Residue Changes in a Minibinder for the Lipoprotein Pal

The target is the peptidoglycan-associated lipoprotein Pal, from Bacteria.

Target sequence: MCKAQGGVLQSSASQKLGACEVKAVYFGFDDATLEPETRKQLDEDFQCLQQAAFRRAILSGHTDERGTTEYNLALGMRRADAVKKYLAGLGIDFRRLKAVSYGKERPADPGHDEAAWSRNRRVELSTEQ

Starting binder: MRLRIEQGDNGFPLVIVRPEGGIKNNEEMKEVVRLYRILYKQLAKEYKKDGEKTFKKFKKEYAKFLKERRKEYKKKFKGIDFKEFDELIKEIEK

This is the structural model for those sequences.
Amino acid sequence: MCKAQGGVLQSSASQKLGACEVKAVYFGFDDATLEPETRKQLDEDFQCLQQAAFRRAILSGHTDERGTTEYNLALGMRRADAVKKYLAGLGIDFRRLKAVSYGKERPADPGHDEAAWSRNRRVELSTEQ
Amino acid sequence: MRLRIEQGDNGFPLVIVRPEGGIKNNEEMKEVVRLYRILYKQLAKEYKKDGEKTFKKFKKEYAKFLKERRKEYKKKFKGIDFKEFDELIKEIEK
């Protein structure tokens, strides 16, 4: 039985766009590198975005709690920008993508261990109408 | 104070600092200035690699961008001391 209940990761980390959904992508500690698995998820998110009607997609960068607020705002922006550049490279109009960072201020999981921190090091994708 | 940052429409890699709930006192303004300084230093490091002419142009554009941000903050947030913000702009223009 699949435990895909989204209380911890999936419901906070995805958005339905009609028949498909876009899902958040995740990062290692202090890192904004798009690993191969991350790029695979972004390819799927891209296909979903191509099928949906939306005015603008918002790419929201987040970090875990370690470090200063200012440092983490900048790190979150680097993550969001990396995702933006990747999606634009796949063909989404650059003007329809907006990078935002919340740093460590909006944890998906407020815990204080690696399991929580790995869930917080992320970029979430959402759309505006 | 909760902060977010977002890319400006005409100013990539220039990013706008958005204080959620507004800037209520001079300590919060100091946090905003600190963040703009961090963002500036990261970009300056990259633009220095492209030569002095490019770096000088970048500094001029960044200072102009901060002056636009200052004008918006002054309009939106009353009673805030902009001394440190203006010092950052002046530092960049040197």

Every structure and every binding effect described here is a computational inference, not an observation.

1. What happens when two hydrophobic side chains are cut back together, L3->V/F12->T? In the starting design, the best design so far, L3 lies on the binder's first strand against the target's L73, and F12 sits in a loop against the target's D81 and K85. The variant is predicted to be deleterious, so the starting design stays. The model gives it no reliable placement, so its new contacts are unknown. V is smaller than L, and a poorer fit against L73 is one possible reason, though the pair cannot separate the two mutations.

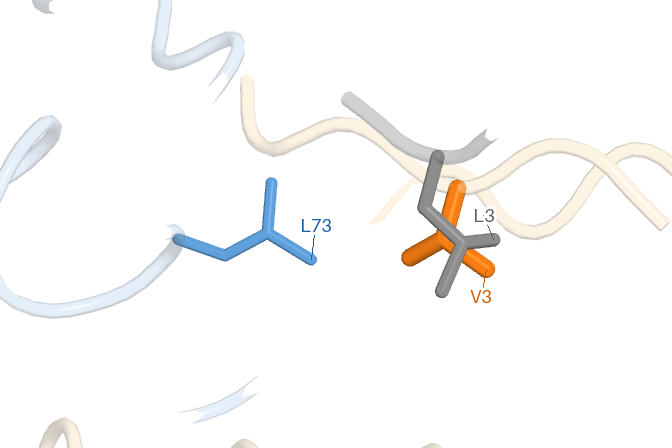
Close-up of L3->V, with the old side chain in gray, the new one in orange and the target's L73 in blue. Here and below, any dashes link polar atoms that lie close in one sampled model; the text goes by what most predictions agree on, which may be fewer bonds.

2. Can a charge be reversed at one edge while a helix residue is swapped, E20->K/I38->M? Loop residue E20 forms a salt bridge with the target's R106, and I38, on the first helix, packs against the target's E70. Computed binding stays about level, and the best design so far is kept. K20 finds no lasting partner, as expected when a positive charge faces R106, while M38 still packs on E70. The neighboring L39 and Q42 also gain contacts with the target's helices, which may offset the lost salt bridge.

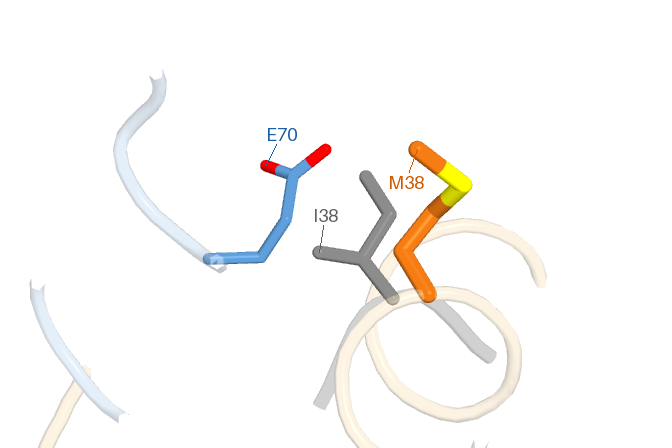
Close-up of I38->M beside the target's E70, with the old binder laid onto the new pose.

3. Does it matter if two I residues each become the slightly smaller V, I5->V/I38->V? I5, on the first strand, packs on the target's L73, M77 and S101 and shares a backbone-to-backbone hydrogen bond with S101; I38 rests on E70. This variant is expected to be a weaker binder and is set aside. Its pose is too uncertain to read contacts from. Both new residues are still hydrophobic, so the chemistry alone does not explain the drop, nor does the pair show which position matters.

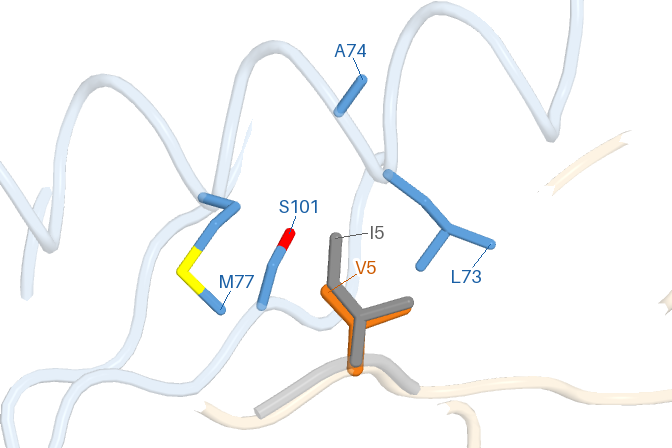
Close-up of I5->V with the target's L73, A74, M77 and S101.

4. What if neighboring strand residues trade character, I5->H/E6->I? I5 fills the hydrophobic spot by L73, M77 and S101, while E6 packs on the target's K98 and V100 and makes a salt bridge with K98. Computed binding goes down, and the best design so far does not change. No trustworthy pose is available. The likely reason is a double mismatch: a polar ring enters a greasy site, and K98 loses its negatively charged partner.

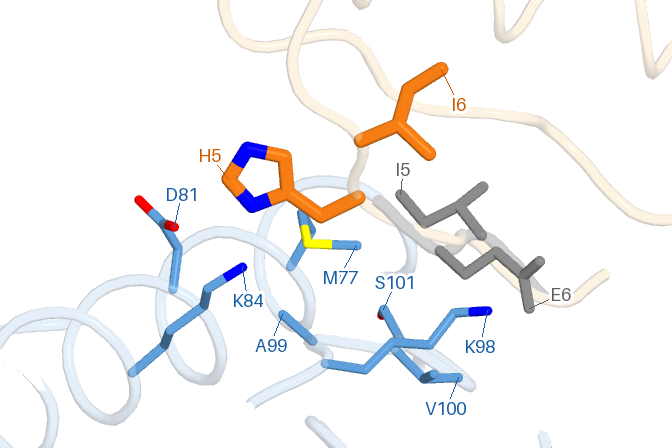
Close-up of I5->H and E6->I, laid onto the earlier design's pose, with the target's M77, D81, K84, K98, A99, V100 and S101.

5. How much rides on a loop aromatic and a helix charge, tested together as F12->M/R34->E? F12 packs on the target's D81 and K85, and R34, on the first helix, forms a salt bridge with E70. The variant is predicted to be neutral, and the earlier design is retained. Neither M12 nor E34 keeps a steady contact with the target. E34 carries the same charge as E70, so losing that salt bridge is no surprise; why the loss costs so little is not clear from the contacts.

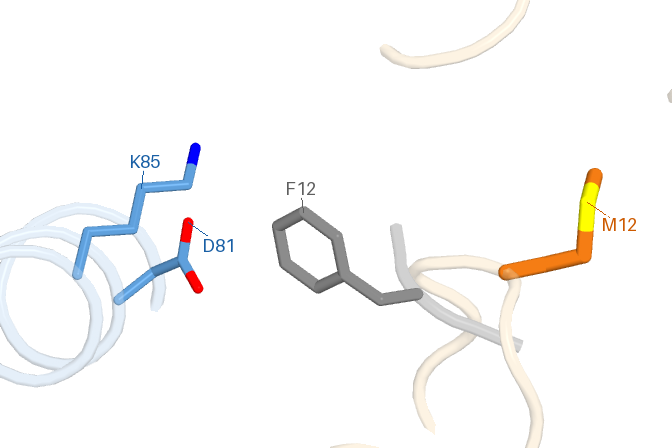
Close-up of F12->M near the target's D81 and K85.

6. Can acidic side chains change length without consequence, D9->E/E31->D? D9, in a loop, has no steady target contact, and E31, on the first helix, only grazes the target's E70. Computed binding goes down, so the mutations are not kept. The model does not settle on a dependable pose. Charge is conserved at both positions and little contact was there to lose, so the contacts leave this result unexplained.

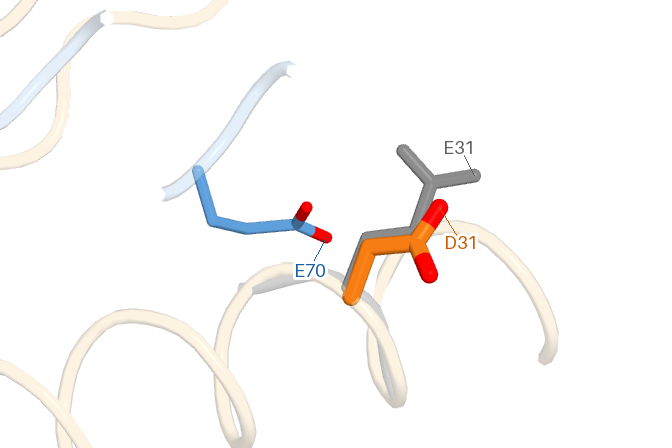
Close-up of E31->D, laid onto the earlier design's pose, with the target's E70.

7. Would two rings serve the interface, I5->H/R34->Y? I5 sits among L73, M77 and S101, and R34 pairs with the negative charge of E70. The variant is predicted to be strongly deleterious, leaving the best design so far in place. No contact can be assigned with confidence. H is more polar than I, which suits a hydrophobic site poorly, and that may be part of the cause; the share owed to Y34 cannot be told.

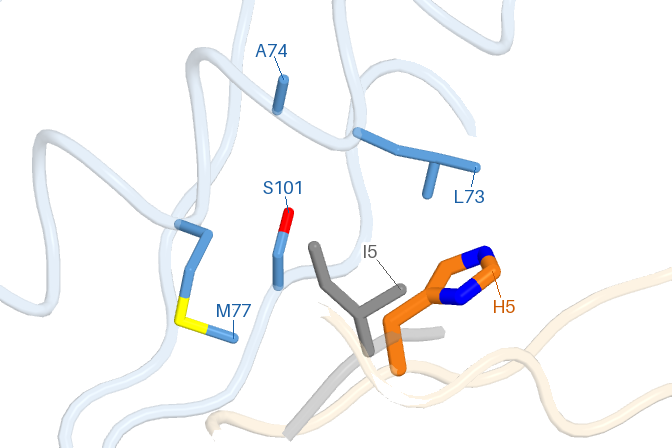
Close-up of I5->H with the target's L73, A74, M77 and S101.

8. What does a modest trim on the strand do beside a charge-preserving swap, I5->V/R18->K? I5 has the contacts already described, and R18, on the second strand, has no steady contact with the target. The variant is expected to be a weaker binder and goes no further. Its placement is unreliable. V keeps the hydrophobic character and K keeps the positive charge, so nothing in the contacts accounts for the loss.

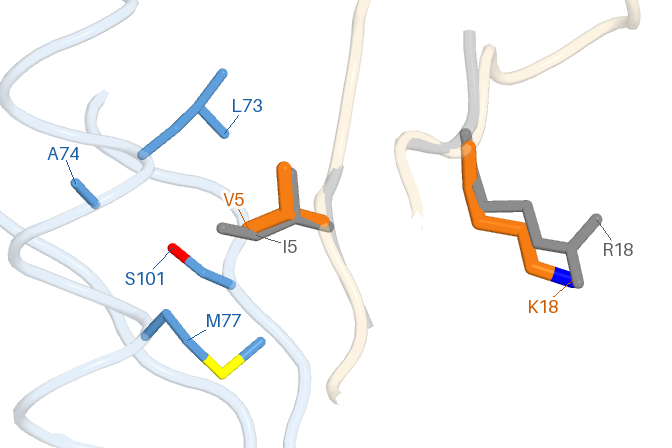
Close-up of I5->V, from the I5->V/R18->K variant, with the target's L73, A74, M77 and S101.

9. Is a longer, more flexible hydrophobe welcome on the strand, in I5->M/R34->Y? Once more I5 gives up its place beside L73, M77 and S101, and R34 its salt bridge with E70. Computed binding falls, and the running design is unchanged. The new contacts cannot be read. M is hydrophobic but differs from I in shape, so a poorer fit is possible; Y34 also lacks the positive charge that pairs with E70, and the two effects stay tangled.

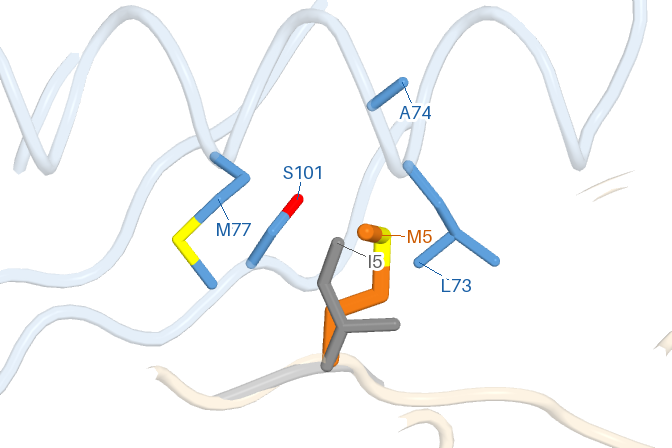
Close-up of I5->M with the target's L73, A74, M77 and S101.

10. Can E6 give up its charge for a hydrophobic side chain, in E6->M/Q42->R? E6 packs on K98 and V100 and holds the salt bridge with K98, while Q42, on the first helix, lightly touches the target's A74 and R78. The variant is predicted to be strongly deleterious and is dropped. No reliable pose emerges. M6 cannot pair with K98, and R42 brings a positive charge near R78; either could contribute.

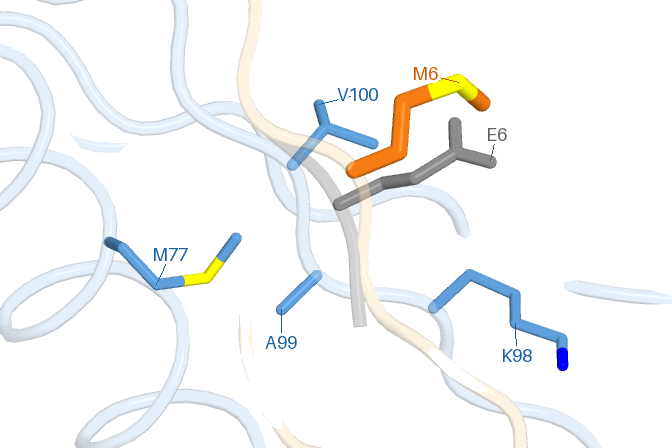
Close-up of E6->M with the target's M77, K98, A99 and V100.

11. What do two new rings bring, R4->H/F12->Y? R4, on the first strand, packs on the target's Y102, and F12 lies against D81 and K85. Computed binding goes up, and this variant becomes the best design so far. H4 now packs on V100 as well as Y102, and Y12 stays on K85. An aromatic ring beside Y102 is a plausible source of the gain, though the mutations were made together and Y12 may share the credit.

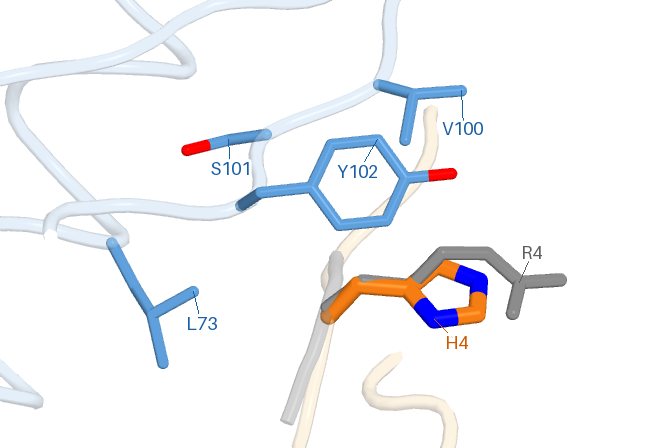
Close-up of R4->H with the target's L73, V100, S101 and Y102.

12. Does the strand accept a bulkier hydrophobe and the loss of its new ring, L3->F/H4->Q? L3 packs on L73, and H4 on V100 and Y102. A large drop is predicted, so the design carrying H4 and Y12 remains the one to beat. The model cannot place the variant confidently. F is larger than L and may not fit beside L73, while Q has no ring to offer Y102; the pair does not say which counts more.

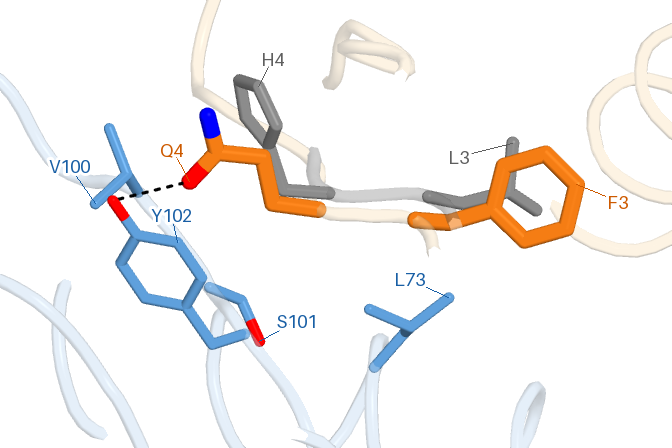
Close-up of L3->F and H4->Q with the target's L73, V100, S101 and Y102.

13. What is the side chain of Q7 worth, tested through R2->H/Q7->G? R2, in a loop, hydrogen-bonds to the backbone of the target's E105 but lies near the like-charged R106. Q7, also in a loop, packs on M77 and A99, hydrogen-bonds to D81 and K84, and shares a backbone-to-backbone hydrogen bond with A99. The variant is expected to be a much weaker binder and is discarded. No pose can be trusted. G has no side chain with which to replace Q7's contacts, probably a serious loss, although R2->H may add to it.

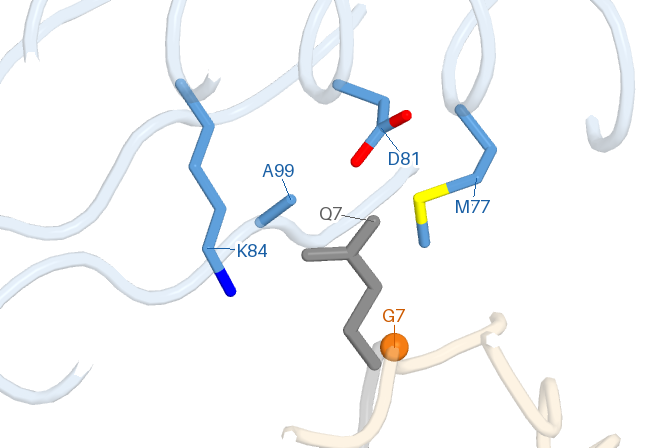
Close-up of Q7->G with the target's M77, D81, K84 and A99.

14. Is there room for an aromatic ring at position 5, in I5->F/R34->V? I5 still packs on L73, M77 and S101, and R34 still pairs with E70. Computed binding goes down steeply, and the best design so far holds. The contacts of F5 and V34 remain uncertain. F is bulkier than I and may crowd the site, while V34 has no charge for E70; the experiment blends both.

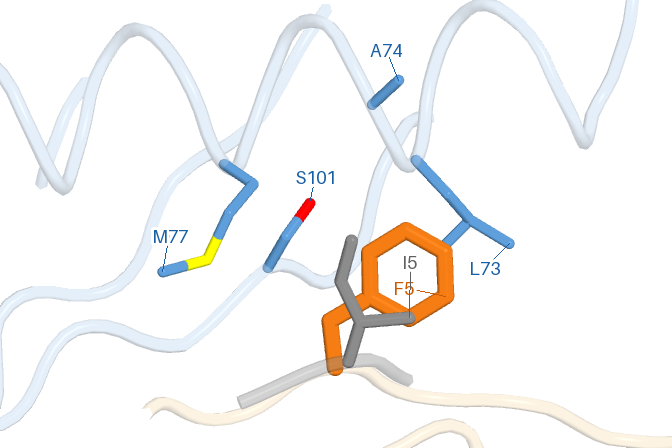
Close-up of I5->F with the target's L73, A74, M77 and S101.

15. Could rings stand in for polar loop residues, Q7->F/E20->Y? Q7 combines packing on M77 and A99 with hydrogen bonds to D81 and K84, and E20 makes its salt bridge with R106. The variant is predicted to be strongly deleterious, and nothing is carried forward. Its pose is unclear. F cannot form the side-chain hydrogen bonds that Q offers D81 and K84, which is the likeliest reason, with an uncertain share for Y20.

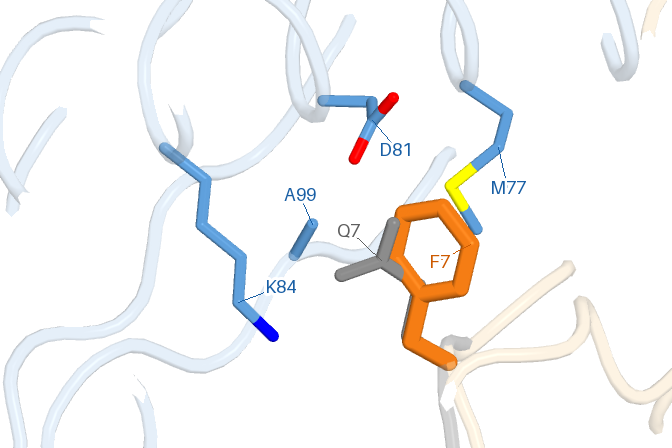
Close-up of Q7->F with the target's M77, D81, K84 and A99.

16. What if the first helix becomes more hydrophobic, E31->M/I38->L? In this design E31 has no steady target contact, and I38 packs on E70. The pair is predicted to be beneficial, and both mutations join the best design so far. L38 packs on E70 much as I38 did, and M31 makes no lasting contact of its own. Removing a negative charge from the neighborhood of E70 may help, but the contacts barely change and give no firm explanation.

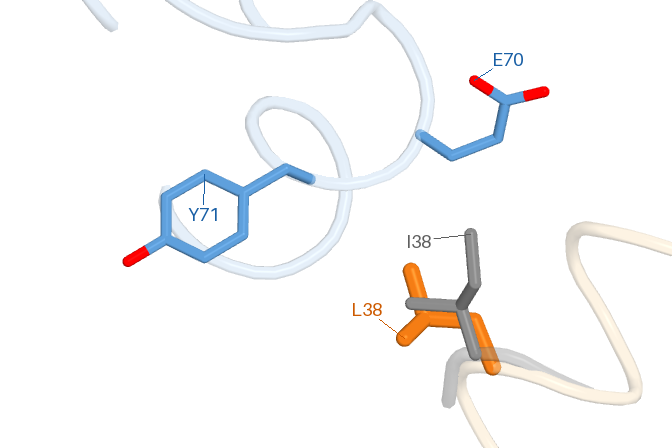
Close-up of I38->L with the target's E70 and Y71.

17. And I5->V by itself, in this updated design? I5 packs on L73, M77 and S101 and keeps its backbone hydrogen bond with S101. This time computed binding goes up, and V5 is carried forward. It packs on M77 and S101 and retains the backbone bond, while its contact with L73 fades. Elsewhere D9 gains a salt bridge with K98, and M31 and R34 pack on E70; these gains may outweigh the smaller side chain. Whether the earlier losses came from partner mutations or from the older background is unresolved.

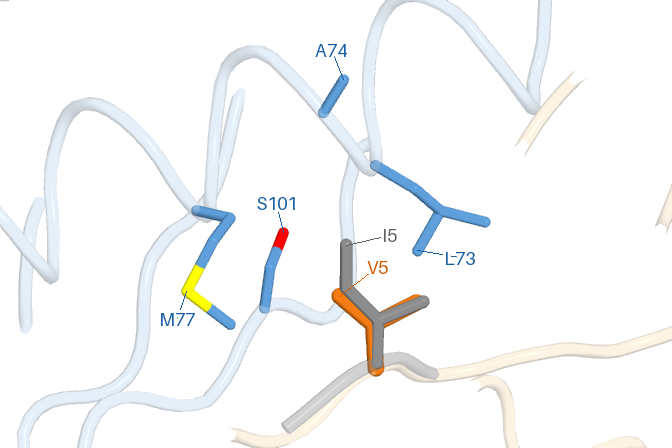
Close-up of I5->V, made alone, with the target's L73, A74, M77 and S101.

18. How much does one helix L contribute, when L35->A is the only mutation? L35 packs on both E70 and L73. Computed binding drops sharply, and L35 stays. A35 merely brushes E70, the salt bridge between D9 and K98 disappears, and M31 leaves E70; new contacts from R2 to E105 and from V5 to L73 do not make up for this. Since nothing else was changed, the loss belongs to this mutation, most likely because A is too small to fill the place of L.

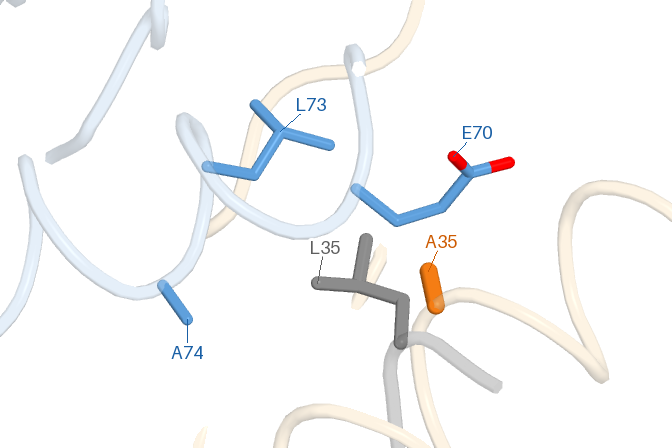
Close-up of L35->A with the target's E70, L73 and A74.

19. Finally, what follows from a loop P and a smaller helix residue, V15->P/L43->A? V15, in a loop, packs on M77, and L43, on the first helix, has no steady target contact. The variant is expected to be a stronger binder and becomes the best design so far. P15 still packs on M77, and A43 still touches nothing steadily. V5 trades S101 for L73, and R2 loses its hydrogen bond to the backbone of E105. P is more rigid than V and might steady the loop, but the contacts do not establish this.

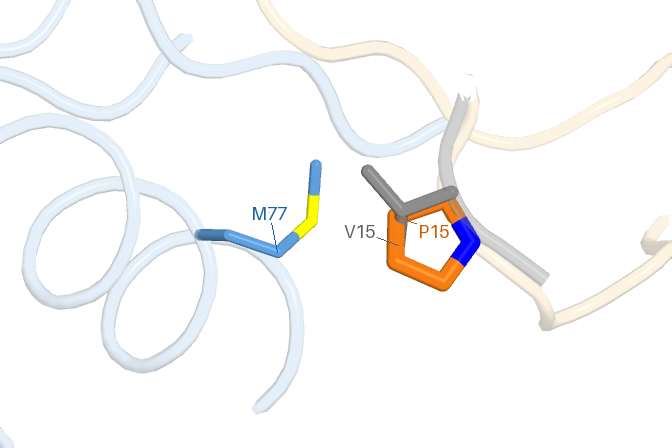
Close-up of V15->P beside the target's M77.

The overall best is this last variant, which carries R4->H, I5->V, F12->Y, V15->P, E31->M, I38->L and L43->A, and its computed binding is far better than that of the starting design.

Final binder: MRLHVEQGDNGYPLPIVRPEGGIKNNEEMKMVVRLYRLLYKQAAKEYKKDGEKTFKKFKKEYAKFLKERRKEYKKKFKGIDFKEFDELIKEIEK

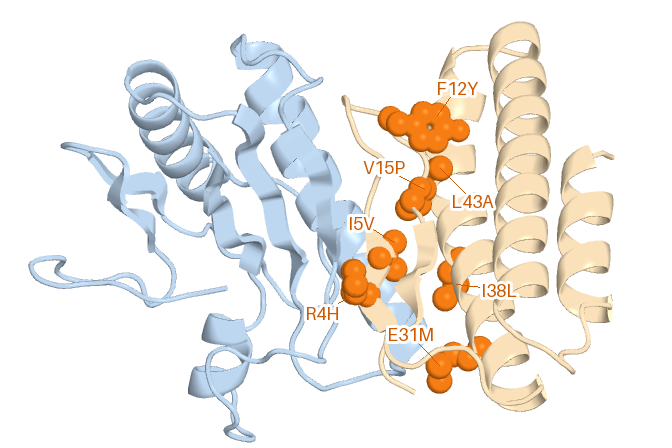
The whole final complex, with the target in pale blue, the binder in pale orange and the side chains that differ from the start as orange spheres.

What, then, does this target want from a binder? The predictions favor a first strand with a mid-sized hydrophobe at position 3, against L73, and a compact one at position 5, against L73 and M77. V5 helps when changed alone in the later design, but I5->V loses in two earlier pairs, so its benefit may depend on its surroundings. H, M and F at position 5 appear only in losing pairs. H4 suits Y102, and E6 suits K98; both variants without that negative charge lose.

In the loops, Q7 looks hard to replace because it both packs and hydrogen-bonds, though each test of it included a second mutation. D9 can pair with R56 and K98, and P15 packs on M77. E20 pairs with R106, yet one variant without that salt bridge is neutral, so it may be less essential. Position 12 is similar: M is tolerated in one pair, and Y appears in a winning one.

On the helix, L35 has the clearest case, since shrinking it alone is costly. L38 and M31 add hydrophobic contact around E70, and R34 supplies the opposite charge, although R34->E is neutral in its pair. The predictions advise against polar or bulky side chains at position 5, an uncharged residue at position 6, and small side chains at position 35.